Q: What surface of the target does this antibody Fv cover?

A: It covers a mostly helical patch on a bacterial OsmC family peroxiredoxin, where lysines and arginines lie among hydrophobic and acidic side chains.

Q: The target sequence is: MSVSAQIKWIDGFQFVGRVGDGPAIILDNPEGGSGPSPMQVVLMGIAGCSGMDVVSILKKKRSTFKGLKINITGDRKEDHPKGYTKIQMEFLVYGQGVKPSDVERAVELSVTKYCSAIGSIQAEVDYSYRILEE
The starting Fv is: VH: QITLKESGPTLVKPTQTLTLTCTFSGFSLTTDYIGVSWIRQPPGKALEWLALIYWDDEKYNNPSLKSRLTVTKDTSKNQVVLTMTNMDPVDTATYYCARADFLDHLDYWGQGTLVTVSS VL: DIQMTQSPSSLSTSVGDRVTITCRASQGIEFFVAWYQQKPGKAPKLLIYEASFLQSGVASRFSGSGSGTDFTFTISSLQPEDVATYFCQQTDDLPSTFGQGTKLEIK

Folding the sequences together gives this model.
Amino acid sequence: MSVSAQIKWIDGFQFVGRVGDGPAIILDNPEGGSGPSPMQVVLMGIAGCSGMDVVSILKKKRSTFKGLKINITGDRKEDHPKGYTKIQMEFLVYGQGVKPSDVERAVELSVTKYCSAIGSIQAEVDYSYRILEE
Amino acid sequence: QITLKESGPTLVKPTQTLTLTCTFSGFSLTTDYIGVSWIRQPPGKALEWLALIYWDDEKYNNPSLKSRLTVTKDTSKNQVVLTMTNMDPVDTATYYCARADFLDHLDYWGQGTLVTVSS
Amino acid sequence: DIQMTQSPSSLSTSVGDRVTITCRASQGIEFFVAWYQQKPGKAPKLLIYEASFLQSGVASRFSGSGSGTDFTFTISSLQPEDVATYFCQQTDDLPSTFGQGTKLEIK
């Protein structure tokens, strides 16, 4: 099964991307400032993919969580291609009565097994979580 | 090696209470975020999920049999016990216990025990 | 309760053929589906979990796919030892429920 997307150069280093006729996203460089850099979008893709796994698993476990945020950082190589060597994710799970064991296992299963985005990269991925009652 | 085995009576009279014990080895219900489930299969028919007990003592019974089922565990003996009240001939089936992983897949099953309910 | 409708109820085919069995859930269950093989007089054996992952020790000719409501189990090249009844199971919500089974035979 294949997946496709389109990206179109606009001006300078600004690009517009979309899947089919869907909503657009904007990529740019720091000087242009109209959107995240391509490498930042890679981080958001990784965190988003893993976040979707965690949401699905927590719902299946009937968790009482009410929110999820993921902080993600990546260290890059010094020389080209300057790919990520190490990525760190911190999962912030919000809610009353959230079982720590469910969060721990959900995050572990996503990062080590189910996350397709993590499975598509060579960087070392490390993770942690916190449970916040708001 | 992970194994589970069902034990208990193979013949029960109508209205009696059935008690089945699942004895397992190769894992523990104290640390692994897992559970043990009971499933039955009437001769020639589909599998029916009965109950589940997790390592943290959370328990779930099939609502269609809820008032008839009790599931308990003894972690020191690696045992889970199913009690089913008011047995009827329609409850004749092979009863299995199985390990449920974190996401409730039944990855290891006992051999099953046929329980016949008749006068 | 989530209903799992399995098709076909029986199938007769030849050694080496590709076998496809389907399950449909009465509501979205994402990928929380398992597939089991049961030989006469034996307990079910887990083959596929979370729709597409192969259980350890299971031959690579078995595979699964699907998400949401429609799921497919495939044997790429039927072997004589694959004669059995196959079941799907949803594990998204309790009570967990099984398909009625597909009896697979060799012509």
């Amino acid at each position: 099964m294949s997946v496709s997307a389109q990206i179109k150069w606009i001006d300078g280093f600004q690009f517009v991307g979309r899947v089919g006729d869907g909503p657009a996203i904007i990529l740019d460089n720091p000087e242009g400032g109209s959107g995240p850099s391509p490498m930042q979008v890679v981080l958001m893709g990784i965190a988003g993919c893993s976040g979707m796994d965690v949401v699905s698993i927590l719902k299946k476990k009937r968790s009482t969580f009410k929110g999820l945020k993921i902080n993600i950082t990546g260290d890059r190589k010094e020389d080209h291609p300057k790919g990520y060597t190490k990525i760190q994710m911190e999962f912030l799970v919000y809610g009353q009565g959230v079982k720590p064991s469910d969060v721990e296992r959900a995050v572990e299963l996503s990062v080590t097994k189910y996350c397709s985005a993590i499975g598509s990269i060579q960087a070392e991925v490390d993770y942690s979580y916190r449970i916040l009652e708001e | 090696q992970i194994t589970l085995k069902e034990s208990g009576p193979t013949l029960v009279k109508p209205t009696q209470t059935l008690t089945l014990t699942c004895t397992f080895s190769g894992f523990s219900l104290t640390t692994d975020y897992i559970g043990v489930s009971w499933i039955r299969q009437p001769p020639g028919k589909a599998l029916e999920w009965l109950a589940l007990i997790y390592w943290d003592d959370e328990k779930y019974n099939n609502p269609s049999l809820k008032s008839r089922l009790t599931v308990t565990k003894d972690t020191s003996k690696n045992q889970v016990v199913l009690t089913m009240t008011n047995m009827d001939p329609v409850d004749t089936a092979t009863y299995y216990c199985a390990r449920a992983d974190f996401l409730d897949h039944l990855d290891y099953w006992g051999q099953g025990t046929l329980v016949t309910v008749s006068s | 309760d989530i209903q799992m409708t399995q098709s076909p109820s029986s199938l007769s085919t030849s050694v080496g053929d590709r076998v496809t069995i389907t399950c449909r859930a009465s509501q979205g269950i994402e990928f929380f589906v398992a597939w089991y093989q049961q030989k006469p007089g034996k307990a079910p054996k887990l083959l596929i979990y979370e729709a597409s992952f192969l259980q350890s020790g299971v031959a690579s000719r078995f595979s699964g796919s699907g998400s949401g409501t429609d799921f497919t189990f495939t044997i790429s090249s039927l072997q004589p030892e694959d004669v059995a009844t196959y079941f799907c199971q949803q594990t998204d919500d309790l009570p967990s429920t099984f398909g009625q089974g597909t009896k697979l035979e060799i012509k």
How should I read the comparisons?

A: All structures and binding outcomes are computed predictions, not measurements. Binder residues carry VH or VL, and numbering is sequential along each chain. Each design is compared with the baseline, the best design so far.

Q: What does VH L103Y do in CDR-H3?

A: Predicted affinity is far lower. VH Leu103 nestles against target Ile57, Lys60, Leu109 and Tyr114, and its backbone hydrogen-bonds to Lys60. Tyrosine may be too bulky for this spot, though the variant cannot be placed reliably enough to tell. Leucine stays.

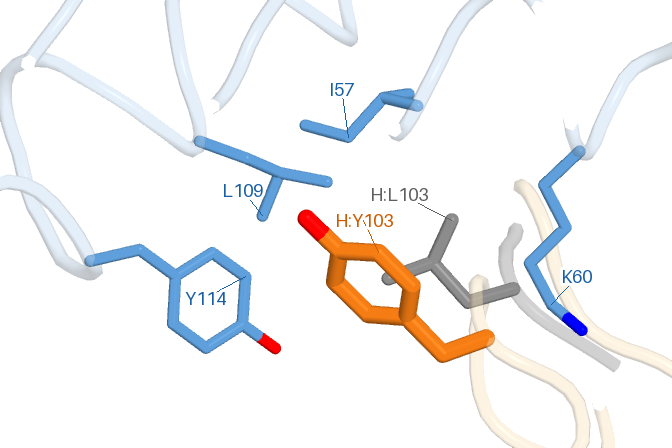
VH L103Y, with the old side chain gray, the new one orange, and target Ile57, Lys60, Leu109 and Tyr114 blue. The close-ups each come from a single predicted structure, whose polar contacts are dashed; the discussion ignores those that don't recur across predictions.

Q: What about VH D32K in CDR-H1?

A: It is predicted to strengthen binding and becomes the baseline. The aspartate has no lasting contact with the target, whereas lysine forms a salt bridge with target Glu104. VH Trp55 also settles against target Ser101. Pairing opposite charges probably accounts for the gain.

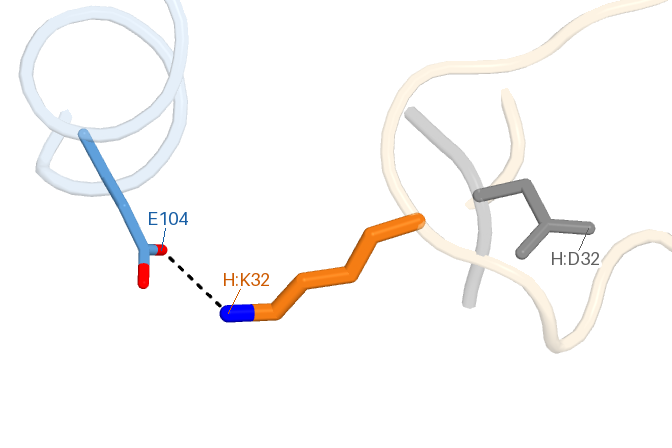
VH D32K beside target Glu104.

Q: And VH Y54K in CDR-H2?

A: Predicted affinity is lower, so tyrosine remains. VH Tyr54 hydrogen-bonds to target Lys61, and the substitution puts a positive charge near that same lysine, suggesting repulsion. VL Leu94 also loses its packing against target Arg62.

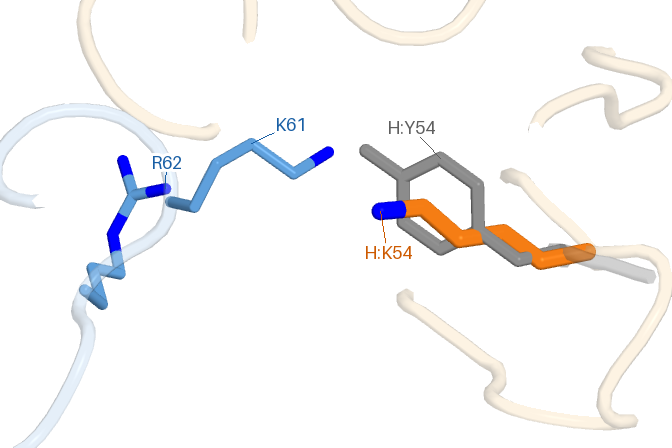
VH Y54K with target Lys61 and Arg62.

Q: How does VH Y33K in CDR-H1 fare?

A: It is predicted to weaken binding greatly and is dropped. VH Tyr33 rests against target Ser101 and Arg105 and hydrogen-bonds to Glu104. The lysine design has no dependable modelled arrangement, so losing the ring and adding a like charge near Arg105 are only possible causes.

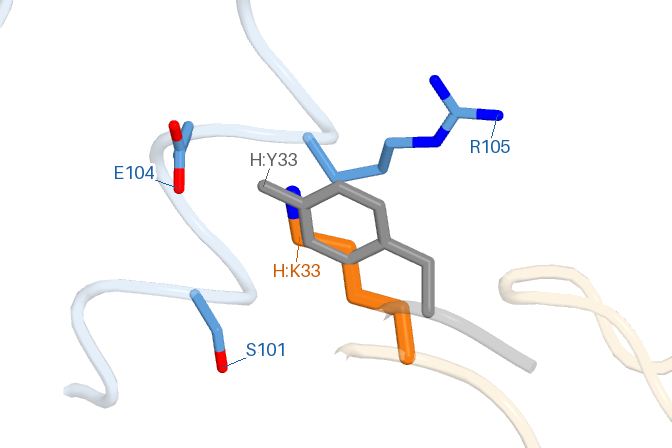
VH Y33K with target Ser101, Glu104 and Arg105.

Q: What happens with VL F32W in CDR-L1?

A: Predicted affinity is about the same. Phenylalanine lies against target Lys60, and the larger tryptophan reaches Ile57 as well. That added contact brings no clear benefit, and the baseline keeps phenylalanine.

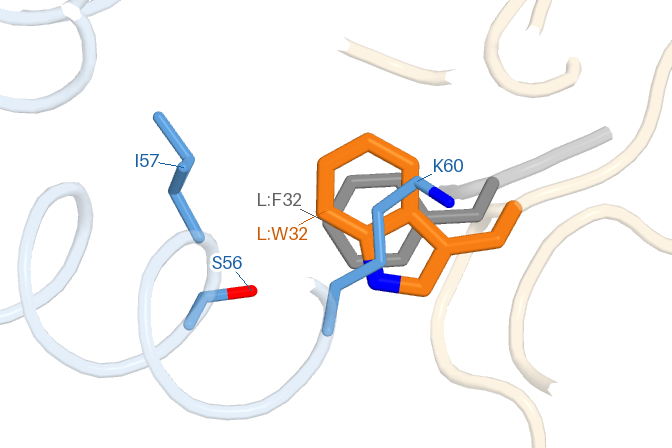
VL F32W near target Ser56, Ile57 and Lys60.

Q: And VL D92W in CDR-L3?

A: Predicted affinity is higher, making this design the baseline. Aspartate only grazes target Lys60, while tryptophan lies against Lys59 and Lys60 and makes a backbone hydrogen bond to Arg62. Its broad ring plausibly suits the hydrocarbon stems of the lysines.

Elsewhere, VH Asp104 gains packing against target Lys60. The hydrogen bonds from the VH Leu103 backbone to Lys60 and from VL Glu50 to target Tyr114 disappear, as does VL Leu94's packing against Arg62.

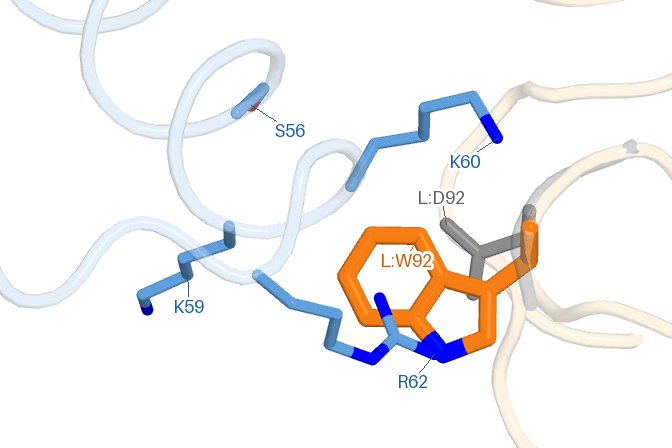
VL D92W with target Ser56, Lys59, Lys60 and Arg62.

Q: What does VH Y33D do?

A: This substitution is predicted to weaken binding and is not kept. Tyrosine's packing against target Ser101, Glu104 and Arg105 goes, along with its hydrogen bond, and aspartate sits near target Asp102, where like charges may repel. VH Trp55 also leaves target Ser101, and VL Trp92 loses its backbone bond to target Arg62.

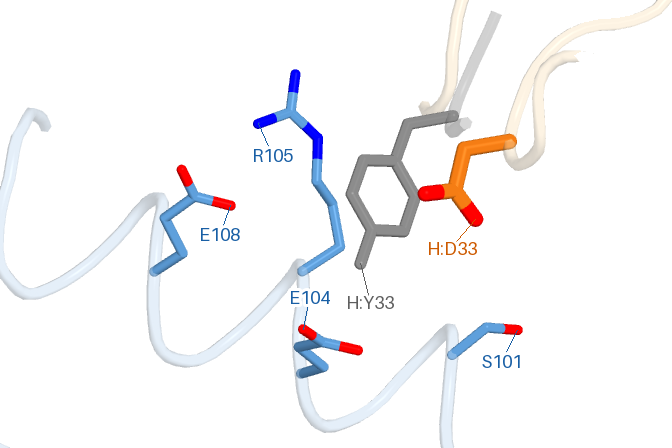
VH Y33D with target Ser101, Glu104, Arg105 and Glu108.

Q: How about VL E50M in CDR-L2?

A: Predicted affinity is higher, and methionine joins the baseline. Both side chains lean on target Tyr114, and VH Asp104 loses its packing against target Lys60, so the contacts alone do not explain the gain. With glutamate's hydrogen bond already gone, an uncharged, hydrophobic neighbour may suit the aromatic ring better.

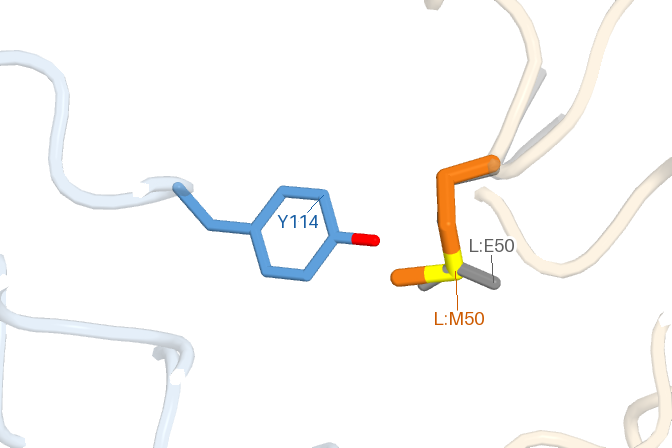
VL E50M beside target Tyr114.

Q: And VH Y33E?

A: Predicted affinity is lower, and tyrosine stays. Glutamate still lies against target Arg105 but lacks the contact with Ser101 and the hydrogen bond to Glu104. The salt bridge from VH Lys32 to Glu104 breaks too. New packing of VH Phe102 against target Ile57 and VH Asp104 against target Lys60 apparently cannot compensate.

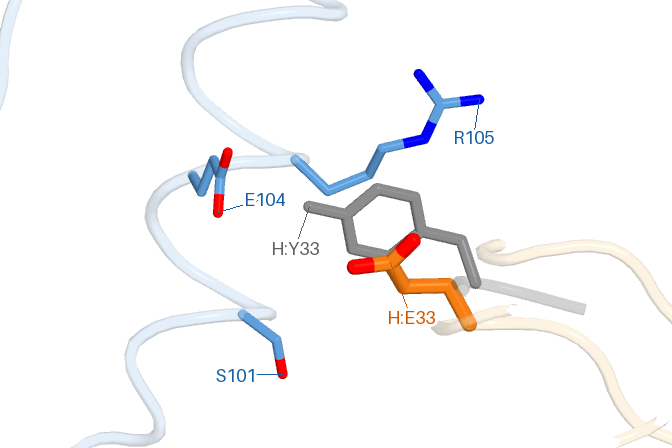
VH Y33E with target Ser101, Glu104 and Arg105.

Q: What follows from VH Y60F in CDR-H2?

A: Predicted binding hardly changes, and the baseline stands. Tyrosine makes no consistent contact, and phenylalanine merely brushes target Arg62, so the hydroxyl seems to matter little here.

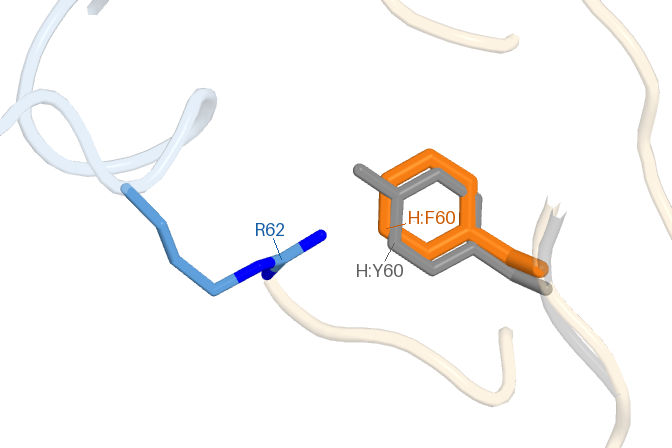
VH Y60F near target Arg62.

Q: And VL F53I in CDR-L2?

A: Predicted affinity is similar. Either side chain sits against target Tyr114, suggesting that a branched hydrophobic group can stand in for the ring. Phenylalanine is retained.

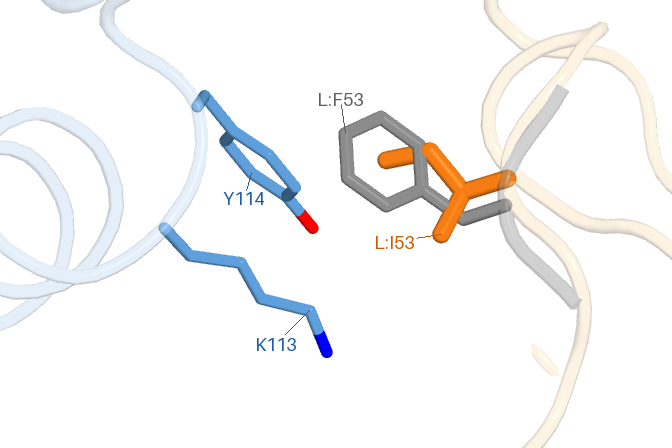
VL F53I with target Lys113 and Tyr114.

Q: What about VH L103D?

A: It is predicted to weaken binding, so leucine remains. Leucine contacts target Ile57, Lys60, Leu109 and Tyr114, while aspartate scarcely reaches Lys60. Although VL Phe32 picks up Ile57, a short, charged side chain probably fits this largely hydrophobic site poorly.

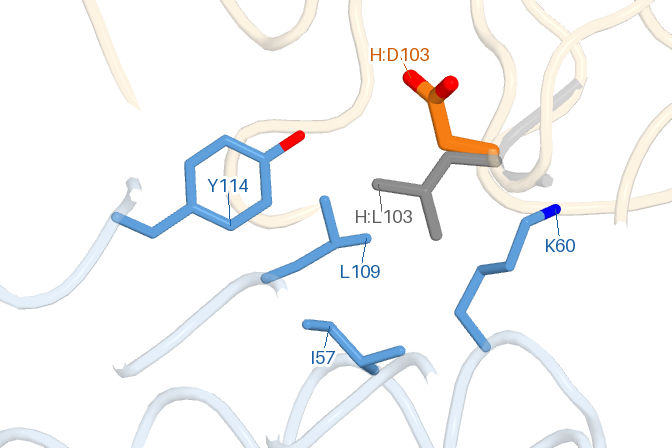
VH L103D with target Ile57, Lys60, Leu109 and Tyr114.

Q: How does VH Y54W compare?

A: Predicted affinity is essentially unchanged, and the substitution is left out. The hydrogen bond to target Lys61 gives way to a glancing contact, while VH Tyr33 gains packing against target Glu104. The bond thus looks dispensable, which points toward charge or loss of the ring as the trouble with VH Y54K.

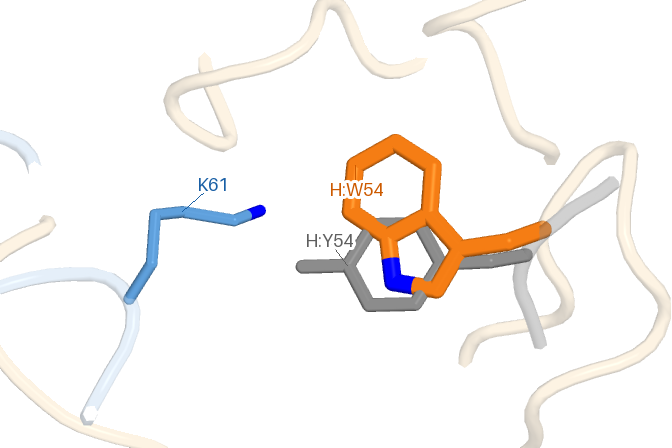
VH Y54W beside target Lys61.

Q: And VL E30D in CDR-L1?

A: It is predicted to leave binding much as it is. Both acids hydrogen-bond to target Ser56, so the shorter one appears to reach well enough. The baseline keeps glutamate.

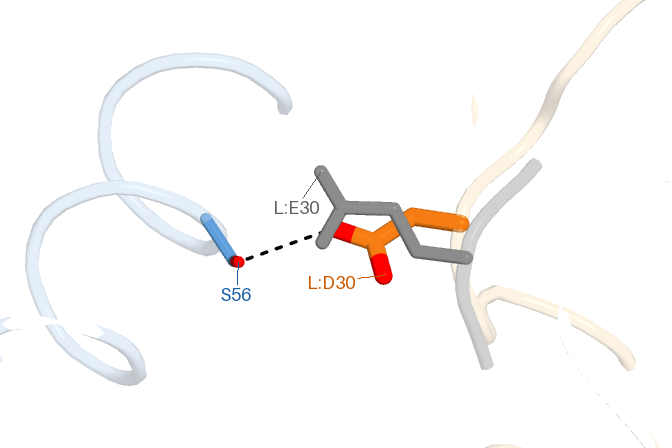
VL E30D beside target Ser56.

Q: What does VH F102E do in CDR-H3?

A: Predicted affinity is much lower, and phenylalanine stays. Its ring presses against target Lys61, Asp102, Arg105 and Leu109. Glutamate keeps the backbone hydrogen bond to Lys61 and the packing against Arg105 and Leu109, and even adds a salt bridge to Arg105.

However, packing against Lys61 and Asp102 is lost, as are the salt bridges from VH Lys32 to target Glu104 and VH Asp56 to target Lys99. A new charge pair seems a poor exchange for a ring that may also steady the surrounding interface.

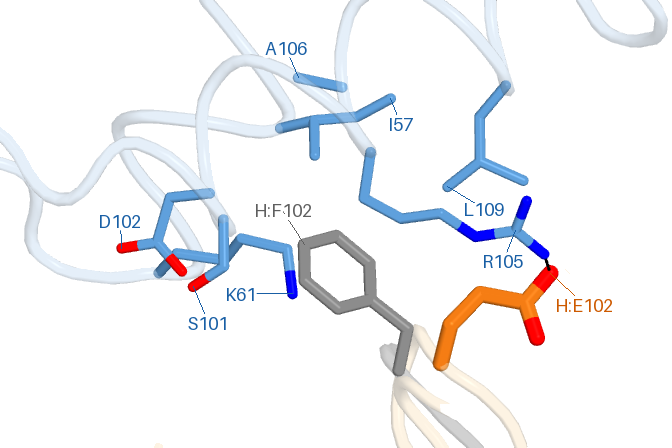
VH F102E among target residues including Lys61, Asp102, Arg105 and Leu109.

Q: What about VL L94V in CDR-L3?

A: Predicted affinity stays about level. Leucine only skims target Arg62 in this baseline, and the smaller valine makes no persistent contact, so there is probably little to lose. Leucine is kept.

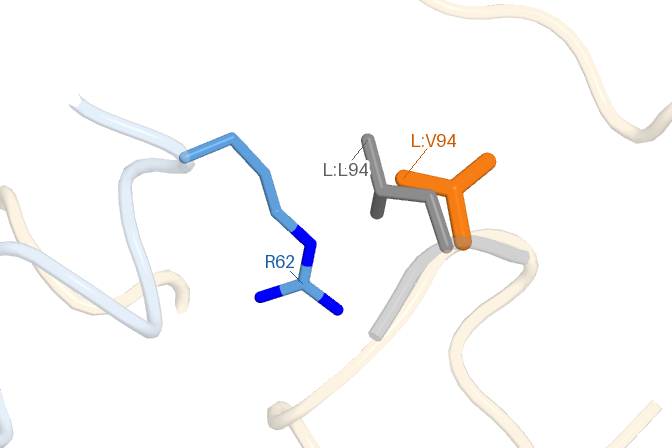
VL L94V near target Arg62.

Q: And VL W92D?

A: Restoring the starting aspartate is predicted to weaken binding. Packing against target Lys59 and Lys60 shrinks to a faint touch on Lys60. VH Phe102 regains target Ile57 and VH Leu103 its backbone bond to Lys60, but the tryptophan ring appears to be worth more, and it stays.

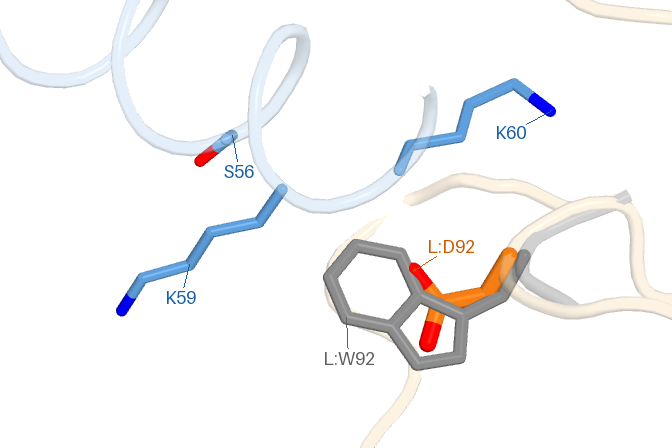
VL W92D with target Ser56, Lys59 and Lys60.

Q: Which design is best overall?

A: The one carrying VH D32K, VL D92W and VL E50M. Its predicted affinity is far higher than that of the starting Fv, and its interface is modelled with moderate confidence.

Its sequence is: VH: QITLKESGPTLVKPTQTLTLTCTFSGFSLTTKYIGVSWIRQPPGKALEWLALIYWDDEKYNNPSLKSRLTVTKDTSKNQVVLTMTNMDPVDTATYYCARADFLDHLDYWGQGTLVTVSS VL: DIQMTQSPSSLSTSVGDRVTITCRASQGIEFFVAWYQQKPGKAPKLLIYMASFLQSGVASRFSGSGSGTDFTFTISSLQPEDVATYFCQQTWDLPSTFGQGTKLEIK

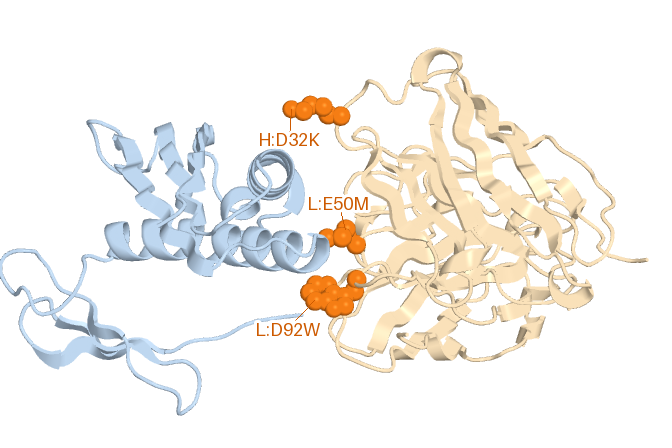
The whole final complex, with the target pale blue, the binder pale orange, and side chains that differ from the start as orange spheres.

Q: What does this target want from a binder?

A: The predictions favor a hydrophobic and aromatic centre: leucine at VH 103 against target Ile57, Leu109 and Tyr114, phenylalanine at VH 102 against target Lys61 and Arg105, and tyrosine at VH 33 by target Ser101, Glu104 and Arg105. Around it, they favor a positive charge at VH 32 for target Glu104, a broad ring at VL 92 over target Lys59 and Lys60, and an uncharged methionine at VL 50 beside Tyr114.

The modelled complex also pairs VH Asp56 and VH Glu58 with target Lys99, and VH Asp104 with target Lys60, though no substitution tests these. The similar side chains tried at VH 54 and 60 and at VL 30, 32, 53 and 94 make little predicted difference.

The predictions argue against tyrosine at VH 103, lysine at VH 33 or 54, and acids at VH 33, 102 or 103 or VL 92. Even on this lysine-rich surface, they favor keeping well-fitted packing over trading it for negative charge.